Engineer: How does a small protein cover a site made largely of greasy and aromatic side chains on β-strands, while also satisfying the backbone hydrogen bonds along a strand's edge? That is the problem posed by the alpha-ketoglutarate-dependent dioxygenase AlkB from Bacteroidota, possibly just one domain of it here.

The target is: MLSGRLNYYRDGNDSVAWHSDKDTIPGLKTEIASVSLGQERNFDFRNKDDHKQQYSIKSEHGSLLLMKPDLQKYWEHRIAKSARPMQARINLTFRKVIV

The 94-residue starting minibinder is: NRYRLERPYNIPLENGRVFRVTIEIQGIRIDDRRAEEYLERLIPGVEEVDRAVDAAERIEDEEARERAIRRAQRRFFDENRDVIEEFLAEAMRQ

The predicted pose of the binder on its target:
Amino acid sequence: MLSGRLNYYRDGNDSVAWHSDKDTIPGLKTEIASVSLGQERNFDFRNKDDHKQQYSIKSEHGSLLLMKPDLQKYWEHRIAKSARPMQARINLTFRKVIV
Amino acid sequence: NRYRLERPYNIPLENGRVFRVTIEIQGIRIDDRRAEEYLERLIPGVEEVDRAVDAAERIEDEEARERAIRRAQRRFFDENRDVIEEFLAEAMRQ
């Protein structure tokens, strides 16, 4: 059965601060699939131990991002607020535990 | 329309050793017209979850509030499973 998390960003003021998902069990590896529709937003991520190591990927309309294991363990991610006029964005996030 | 980002970095260990790790992200993008069709098909369900979350904010008990939100989320995926699976299959064919 397919299950995941829906995140809805109505405009540029909706955002998610830097964080990592907390549902990882020690010793388990998790792959993440992220579906994005609507307004593209920058998906930022940074190294937990060195915030100067920071990268951005555009979450484009109609995109699927596949994130390999260990991303949540060593990296934080966010969607920053934007003062620009923006349309709505929908994100669907799915996790698959890799044994 | 695929790309891959690989960035190594070092994690210090207690004994002064360093553990190396690589971040990998792969991206796939479908046609814009198709993406718009998927968006239009999902919007009613998204708005329903949005309304349910707004209503849940009025629940004082934190556990009851979280249960209401989880229920709305589960319903969204149950009701829109075919649309979501169609998107995933189309993206994987790119």

Analyst: All structures and outcomes here are computed from models of the interface, not measured. Initially, the binder's second strand pairs with the target's backbone between Gly62 and Lys68. Its two strands cover the target's Phe45, Ile57, Tyr74 and Trp75, while its two helices cover Leu6, Leu37, Ile90 and Leu92.

Engineer: Each candidate mutates the incumbent, the best binder so far. What does p.Ile25Glu/p.Arg29Gly do to binding?

Analyst: It greatly weakens predicted binding. Both positions are on the second strand. Ile25 nestles among the target's Phe45, Ile57, Leu65 and Met67, whereas glutamate only grazes the surface. Gly29 gives up the salt bridge to target Glu60. Putting a charge by a greasy patch and removing an ion pair could both contribute.

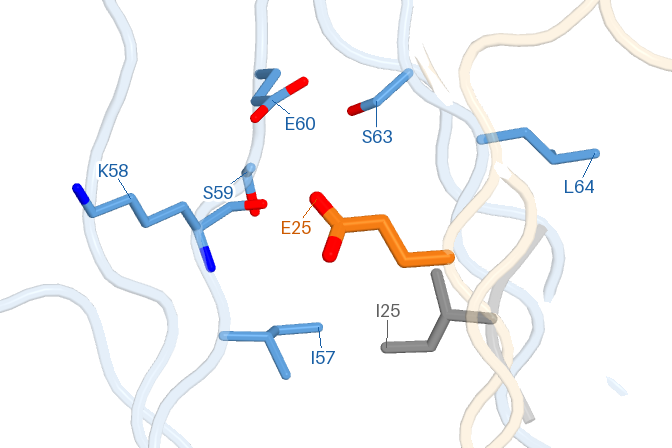
Position 25 in p.Ile25Glu near target Ile57, Lys58, Ser63 and Leu64, with the old binder laid onto the new pose, the old side chain gray, the new orange and target residues blue. Each close-up shows one of several predicted models, with close polar atoms joined by dashes; the discussion ignores those that don't recur across predictions.

Engineer: Would p.Ile11Phe/p.Ile28Gly hurt how the binder sticks?

Analyst: Yes, it's predicted to hurt. On the first strand, Phe11 loses isoleucine's contact with target Tyr74, as does the binder's Tyr9. On the second, Gly28 keeps the backbone hydrogen bond to target Leu64 but has no side chain to rest against it.

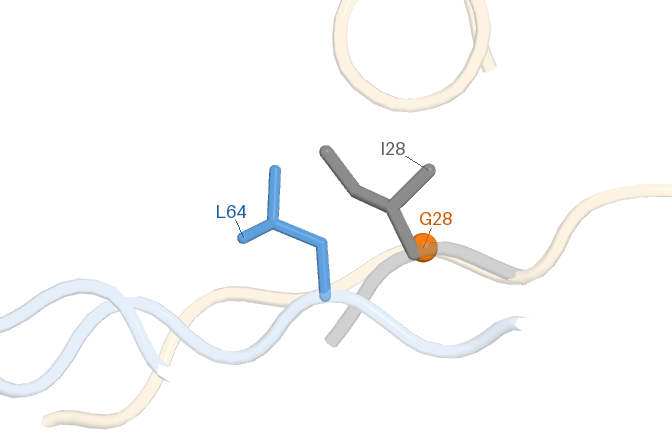
The p.Ile28Gly site beside target Leu64.

Engineer: Does p.Tyr38Leu/p.Val49Met show enhanced affinity over the incumbent?

Analyst: No, predicted affinity is diminished. These first-helix positions still touch target Leu37 and Leu6, respectively, so their own contacts don't explain it. Farther away, the binder's Leu5, Tyr9 and Ile25 each lose a partner, perhaps reflecting a shifted fit.

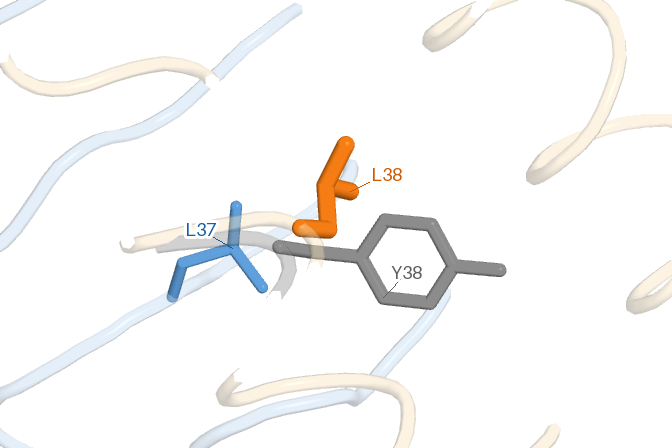
The p.Tyr38Leu site beside target Leu37.

Engineer: Does p.Tyr9Phe/p.Leu39Arg bind more tightly?

Analyst: Yes, it's modelled to bind more tightly and becomes the incumbent. Without the hydroxyl, Phe9 leaves target Asn47 but stays against Tyr74 and Trp75. On the first helix, Arg39 keeps target Leu37 and His61, plausibly through its hydrocarbon stem, while binder Ile43 takes over the contact with Ile90. Neither mutation can be credited alone.

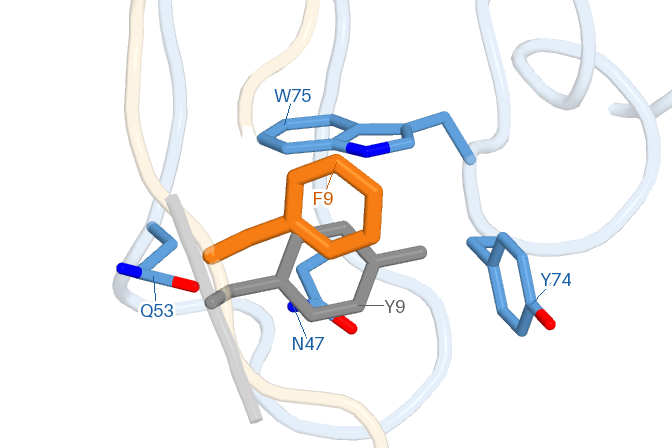
The p.Tyr9Phe site with target Asn47, Tyr74 and Trp75.

Engineer: Is p.Phe9Leu/p.Phe87Lys tolerated without loss of affinity?

Analyst: No, much of the predicted affinity is lost. Leu9 reaches target Trp75 but not Tyr74. On the second helix, Phe87 lies against target Val35 and Gly62, while lysine finds no stable partner. Both spots probably suit a broad, nonpolar ring.

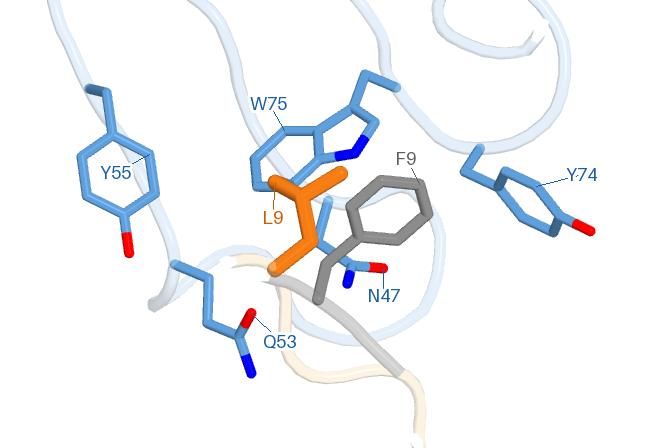
The p.Phe9Leu site with target Tyr55, Tyr74 and Trp75.

Engineer: Would p.Ile25Pro/p.Arg39Leu lose grip on the target?

Analyst: Yes, its modelled grip loosens sharply. Leu39 regains target Ile90, but Pro25 keeps only Leu65 of isoleucine's partners, and the backbone hydrogen bond from binder Glu24 to target Lys68 disappears. Proline, with its constrained backbone and missing amide hydrogen, may distort the paired strand, though the reversion at 39 could also cost something.

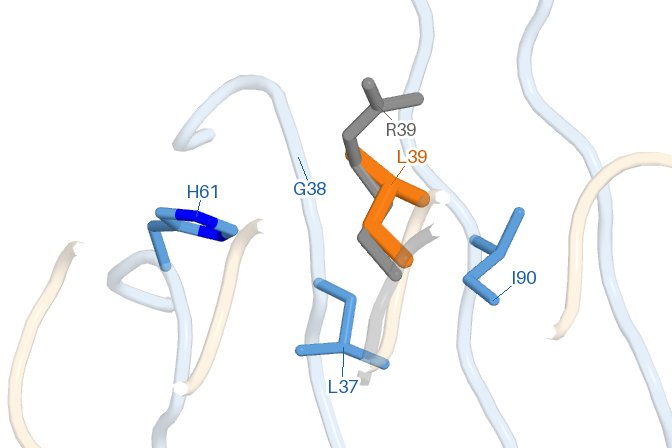
The p.Arg39Leu site with target Leu37, His61 and Ile90.

Engineer: What does p.Ile23Val/p.Val46Met do?

Analyst: It weakens computed binding. Second-strand Val23 still meets target Leu71 and Trp75, and first-helix Met46 still meets Leu6, Tyr8 and Ile90. Binder Ile43 loses Ile90, so the longer methionine may crowd that area, but the contacts say little more.

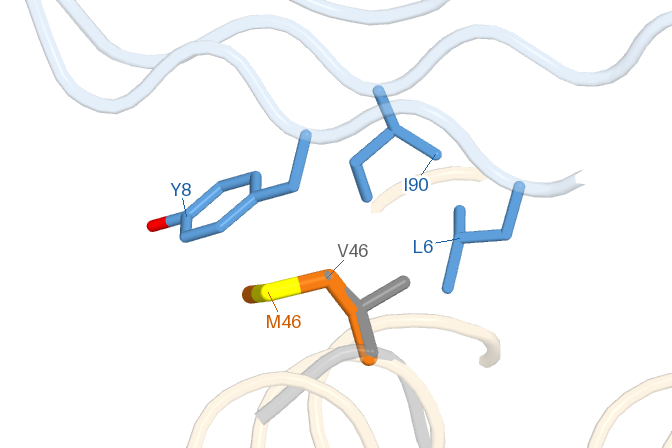
The p.Val46Met site with target Leu6, Tyr8 and Ile90.

Engineer: Would p.Ile25Asn/p.Glu85Phe hurt?

Analyst: No, the prediction shows no real effect, and the incumbent stays. Asn25 merely brushes target Leu64 and Leu65, and the binder's Glu24 loses its backbone bond to Lys68. On the second helix, Glu85 hardly reaches target Leu2, and phenylalanine makes no lasting contact. The contacts don't explain why these losses cost so little.

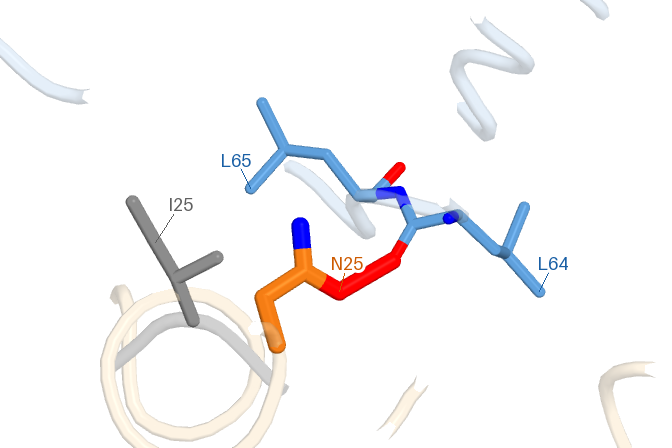
The p.Ile25Asn site near target Leu64 and Leu65, with the old binder laid onto the new pose.

Engineer: Does p.Ile25Val/p.Ile28Thr enhance affinity?

Analyst: No, predicted affinity is comparable, so neither is kept. Val25 loses target Phe45 but retains Ile57, Leu65 and Met67. Thr28 both hydrogen-bonds through its backbone to Leu64 and leans on it. Both replacements are β-branched like isoleucine, a shape that suits strands.

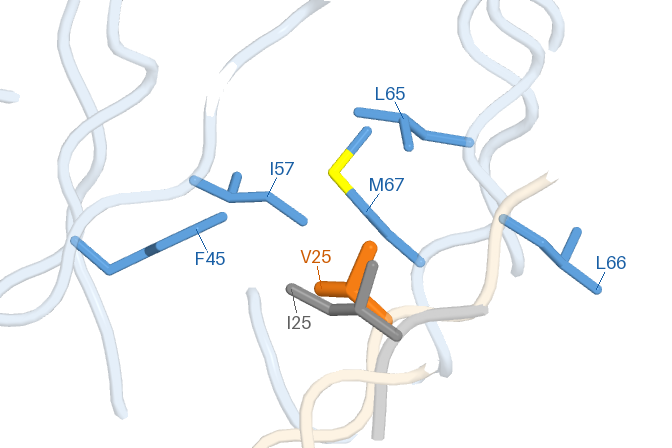
The p.Ile25Val site with target Phe45, Ile57, Leu65 and Met67.

Engineer: Does p.Arg39Val/p.Gln73Tyr bind more tightly?

Analyst: No, predicted binding is far weaker. The short Val39 keeps target Leu37 but misses His61. On the second helix, Tyr73 still touches target Leu6 but lacks glutamine's hydrogen bond to its backbone. A salt bridge from binder Asp54 to target Arg10 also goes, so lost polar contacts may be part of the cost.

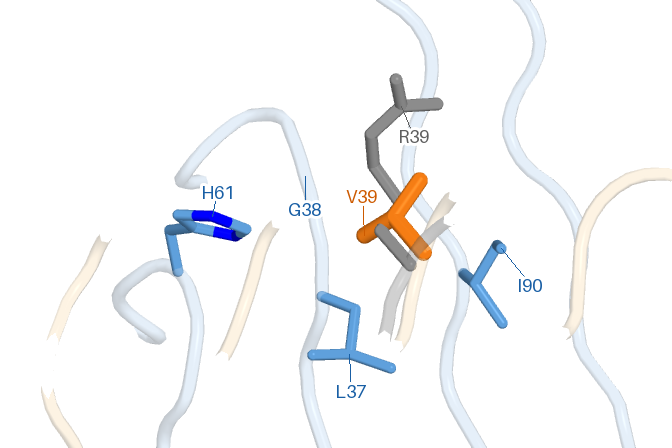
The p.Arg39Val site with target Leu37, His61 and Ile90.

Engineer: Is p.Leu5Phe/p.Ile11Val tolerated?

Analyst: Yes, and computed affinity even improves, making this the incumbent. In the preceding incumbent, first-strand Leu5 touches only target Ile57, whereas phenylalanine spans Phe45, Tyr55 and Ile57. Val11 holds on to Tyr74, and binder Ile23 gains Tyr55. A ring filling out the aromatic cluster is an appealing explanation, though the two mutations aren't separated.

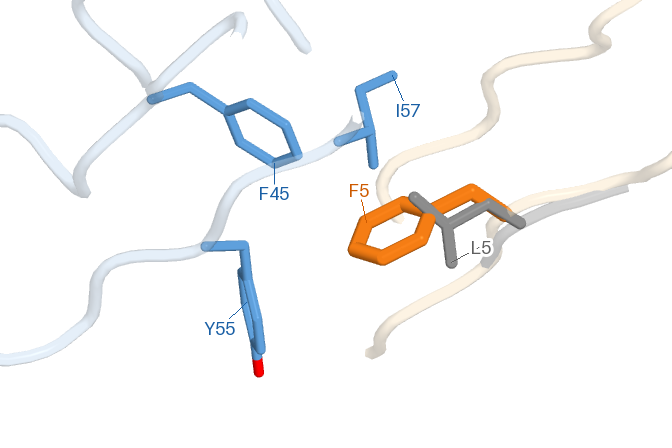
The p.Leu5Phe site with target Phe45, Tyr55 and Ile57.

Engineer: Would p.Ile23Val/p.Gln26Ile lose grip?

Analyst: No, its modelled grip stays the same, and the incumbent stands. Val23 gives up target Phe45 and Tyr55, which binder Phe5 may cover well enough. Farther along the second strand, Ile26 loses glutamine's packing against target Leu66 but preserves the backbone bond.

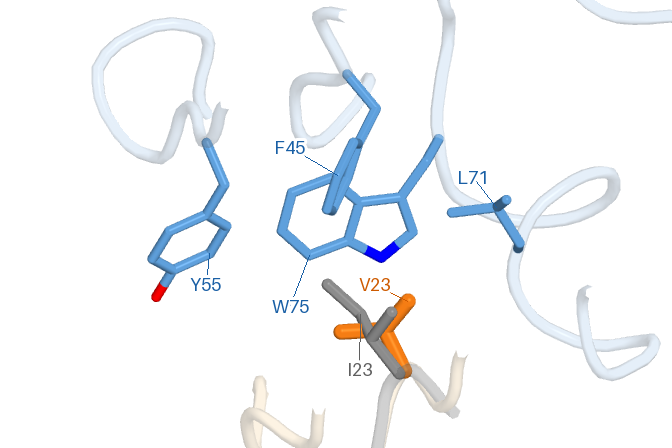
The p.Ile23Val site with target Phe45, Tyr55, Leu71 and Trp75.

Engineer: What does p.Glu36Asp/p.Ala91Leu do?

Analyst: Nothing notable; predicted binding holds steady, so it isn't adopted. First-helix Asp36 keeps one of glutamate's hydrogen bonds to target His61 but loses the backbone one. Second-helix Leu91 adds target Val35 and Ser63, while binder Leu88 lets go of Leu64. Gains and losses may cancel.

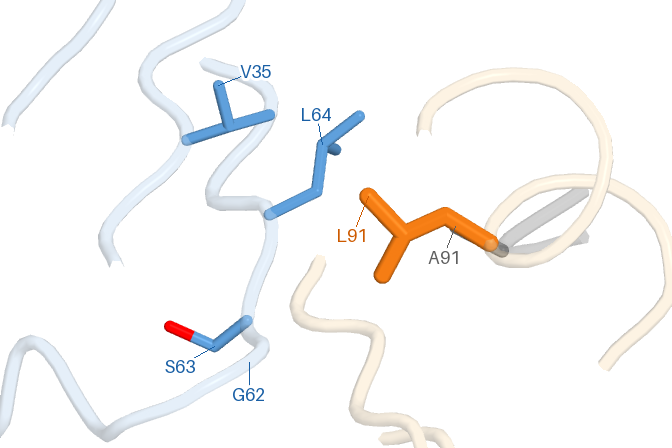
The p.Ala91Leu site with target Val35, Ser63 and Leu64.

Engineer: Would p.Glu6Arg/p.Gln26Ile hurt?

Analyst: No real effect is expected, and neither is carried forward. First-strand position 6 has no persistent target contact with either charge. Ile26 again keeps the backbone bond to target Leu66, which seems to matter more than the side-chain packing it loses.

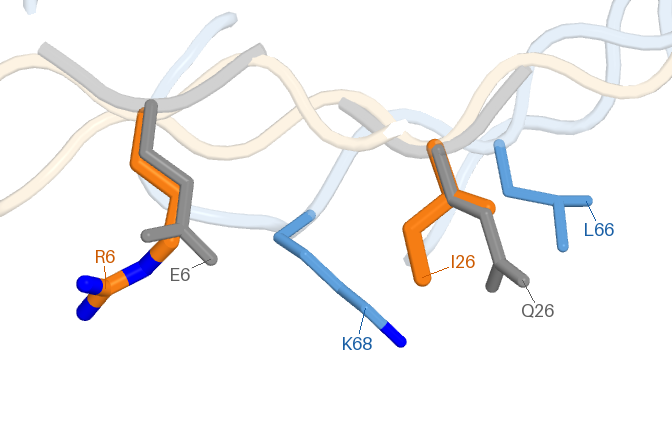
The p.Glu6Arg/p.Gln26Ile sites, with target Leu66 and Lys68.

Engineer: Does p.Val21Pro/p.Glu36Asp enhance affinity?

Analyst: No, it's comparable in the model, leaving the incumbent in place. Pro21 preserves valine's contacts with target Asp70 and Tyr74, and Asp36 still bonds to His61. Position 21 lies outside the stretch of second strand that pairs with the target, which may be why proline fits.

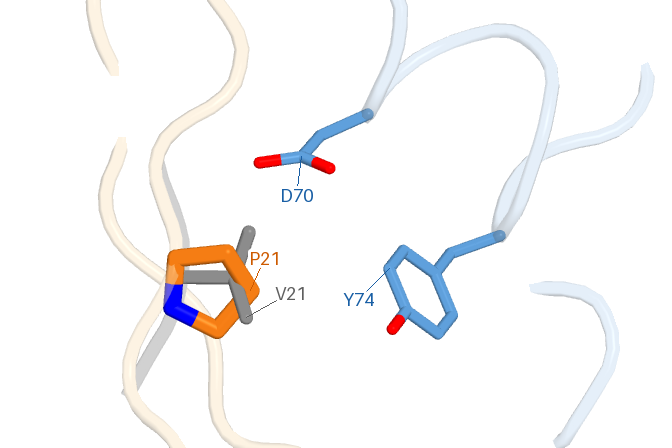
The p.Val21Pro site with target Asp70 and Tyr74.

Engineer: Does p.Ile30Leu/p.Ala35Tyr bind more tightly?

Analyst: No, modelled binding is much weaker. In the loop after the second strand, Leu30 keeps its backbone bond to target Gly62 but stops packing there. First-helix Tyr35 extends beyond alanine's partner, His61, to Leu37, Gly38 and Gly62, even hydrogen-bonding to the Gly38 backbone. However, binder Glu36 loses its hydrogen bonds to His61, and binder Tyr38 loses Leu37. The bulky ring may displace more useful contacts than it adds.

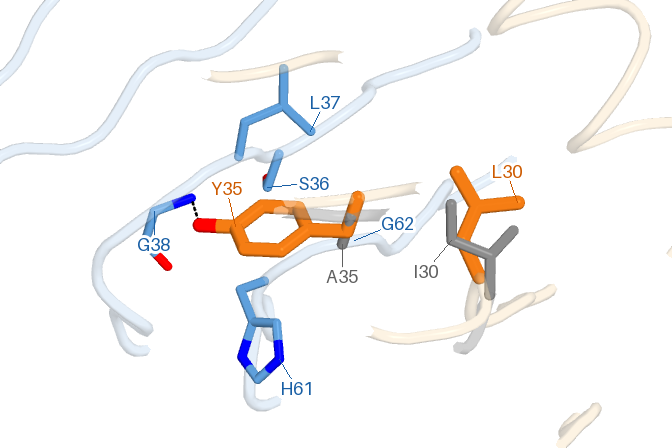
The p.Ile30Leu/p.Ala35Tyr sites with target Leu37, Gly38, His61 and Gly62.

Engineer: Is p.Tyr3Trp/p.Ile43Met tolerated?

Analyst: Yes, with predicted affinity unchanged, so the incumbent remains. On the first strand, Trp3 settles against target Leu65, which tyrosine only skims. First-helix Met43 keeps the contact with Ile90.

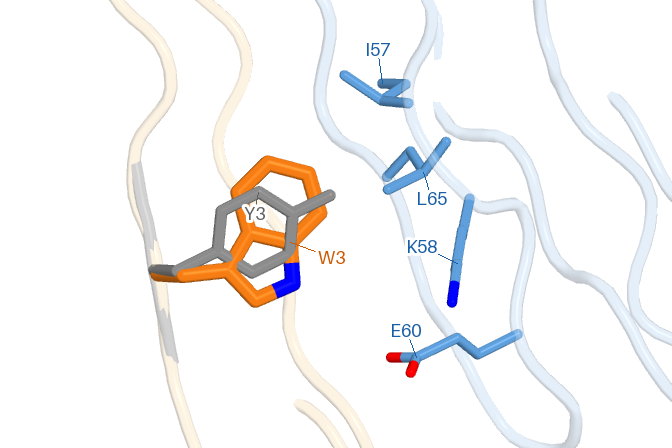
The p.Tyr3Trp site with target Ile57, Lys58 and Leu65.

Engineer: Would p.Tyr3Trp/p.Ile23Val lose grip?

Analyst: No, its computed grip is about the same, and it isn't retained. Trp3 again reaches target Leu65, and Val23 keeps only Leu71 and Trp75. Valine's repeated tolerance here points toward Met46 as the liability in p.Ile23Val/p.Val46Met, although that candidate has a different background.

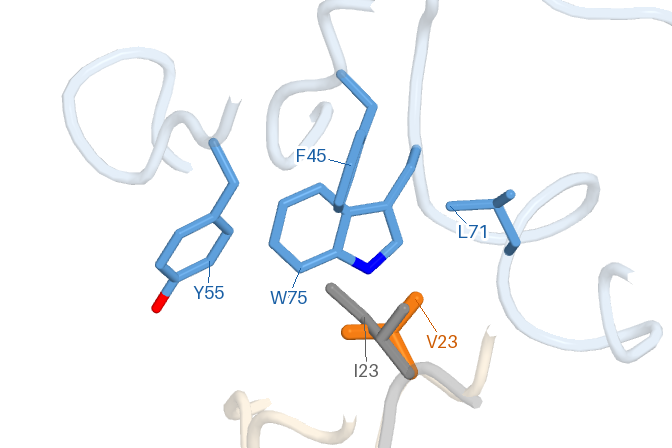
The p.Ile23Val site among target Phe45, Tyr55, Leu71 and Trp75.

Engineer: What does p.Tyr3Trp/p.Ile28Tyr do?

Analyst: Predicted binding holds steady, and the incumbent survives. Trp3 touches target Leu65. Tyr28 keeps both kinds of contact with Leu64 and adds Leu66, but binder Gln26 stops packing there, which looks like an even trade.

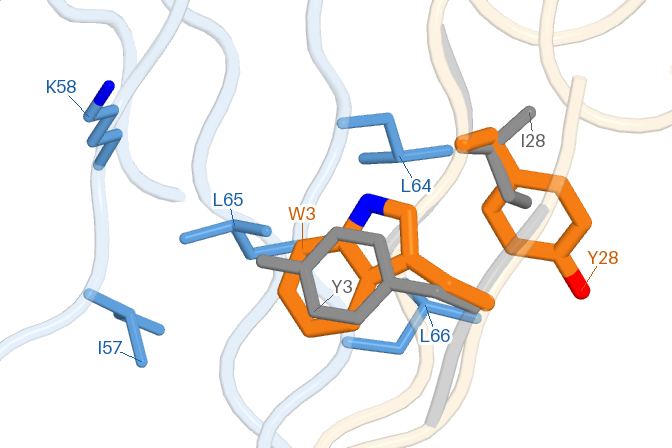
The p.Tyr3Trp/p.Ile28Tyr sites with target Ile57, Leu64, Leu65 and Leu66.

Engineer: Which design is best overall?

Analyst: The one carrying p.Leu5Phe/p.Tyr9Phe/p.Ile11Val/p.Leu39Arg. It is predicted to bind better than the start, with a confidently modelled interface.

Its sequence is: NRYRFERPFNVPLENGRVFRVTIEIQGIRIDDRRAEEYRERLIPGVEEVDRAVDAAERIEDEEARERAIRRAQRRFFDENRDVIEEFLAEAMRQ

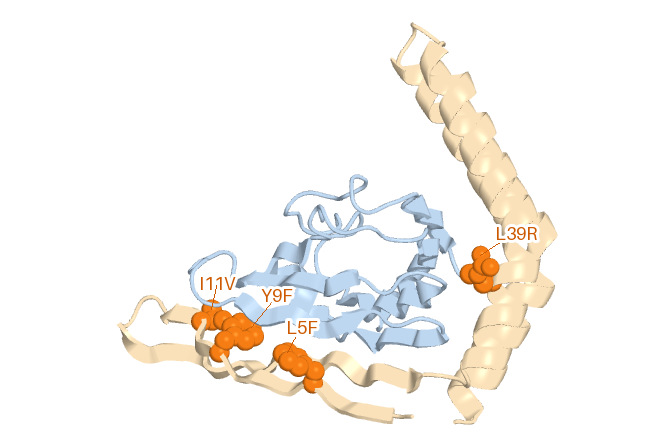
The whole final complex, with the target pale blue, the binder pale orange and side chains that differ from the start as orange spheres.

Engineer: So what does this target want from a binder?

Analyst: The predictions favor a strand whose positions 24, 26, 28 and 30 bond to the target's backbone at Lys68, Leu66, Leu64 and Gly62. Beside it, they favor phenylalanines at binder positions 5 and 9 against the target's aromatic cluster, with branched nonpolar residues at 11 and 23. Isoleucine or valine fits 25, although asparagine is inexplicably tolerated. Position 28 accepts varied side chains that cover target Leu64.

On the binder's helices, Val46, Phe76, Phe77 and Phe87 cover the other hydrophobic face. The best model also keeps binder Arg29 paired with target Glu60, Glu36 and Arg39 at His61, and Gln73 bonded to the Leu6 backbone.

Since mutations come in pairs, the cautions are inferences. The predictions disfavor glutamate or proline at 25, glycine at 28 or 29, bulk at 35 or 46, losing the ring at 9 or 87, and giving up those polar contacts. Extra contacts seem to help only when the existing fit survives.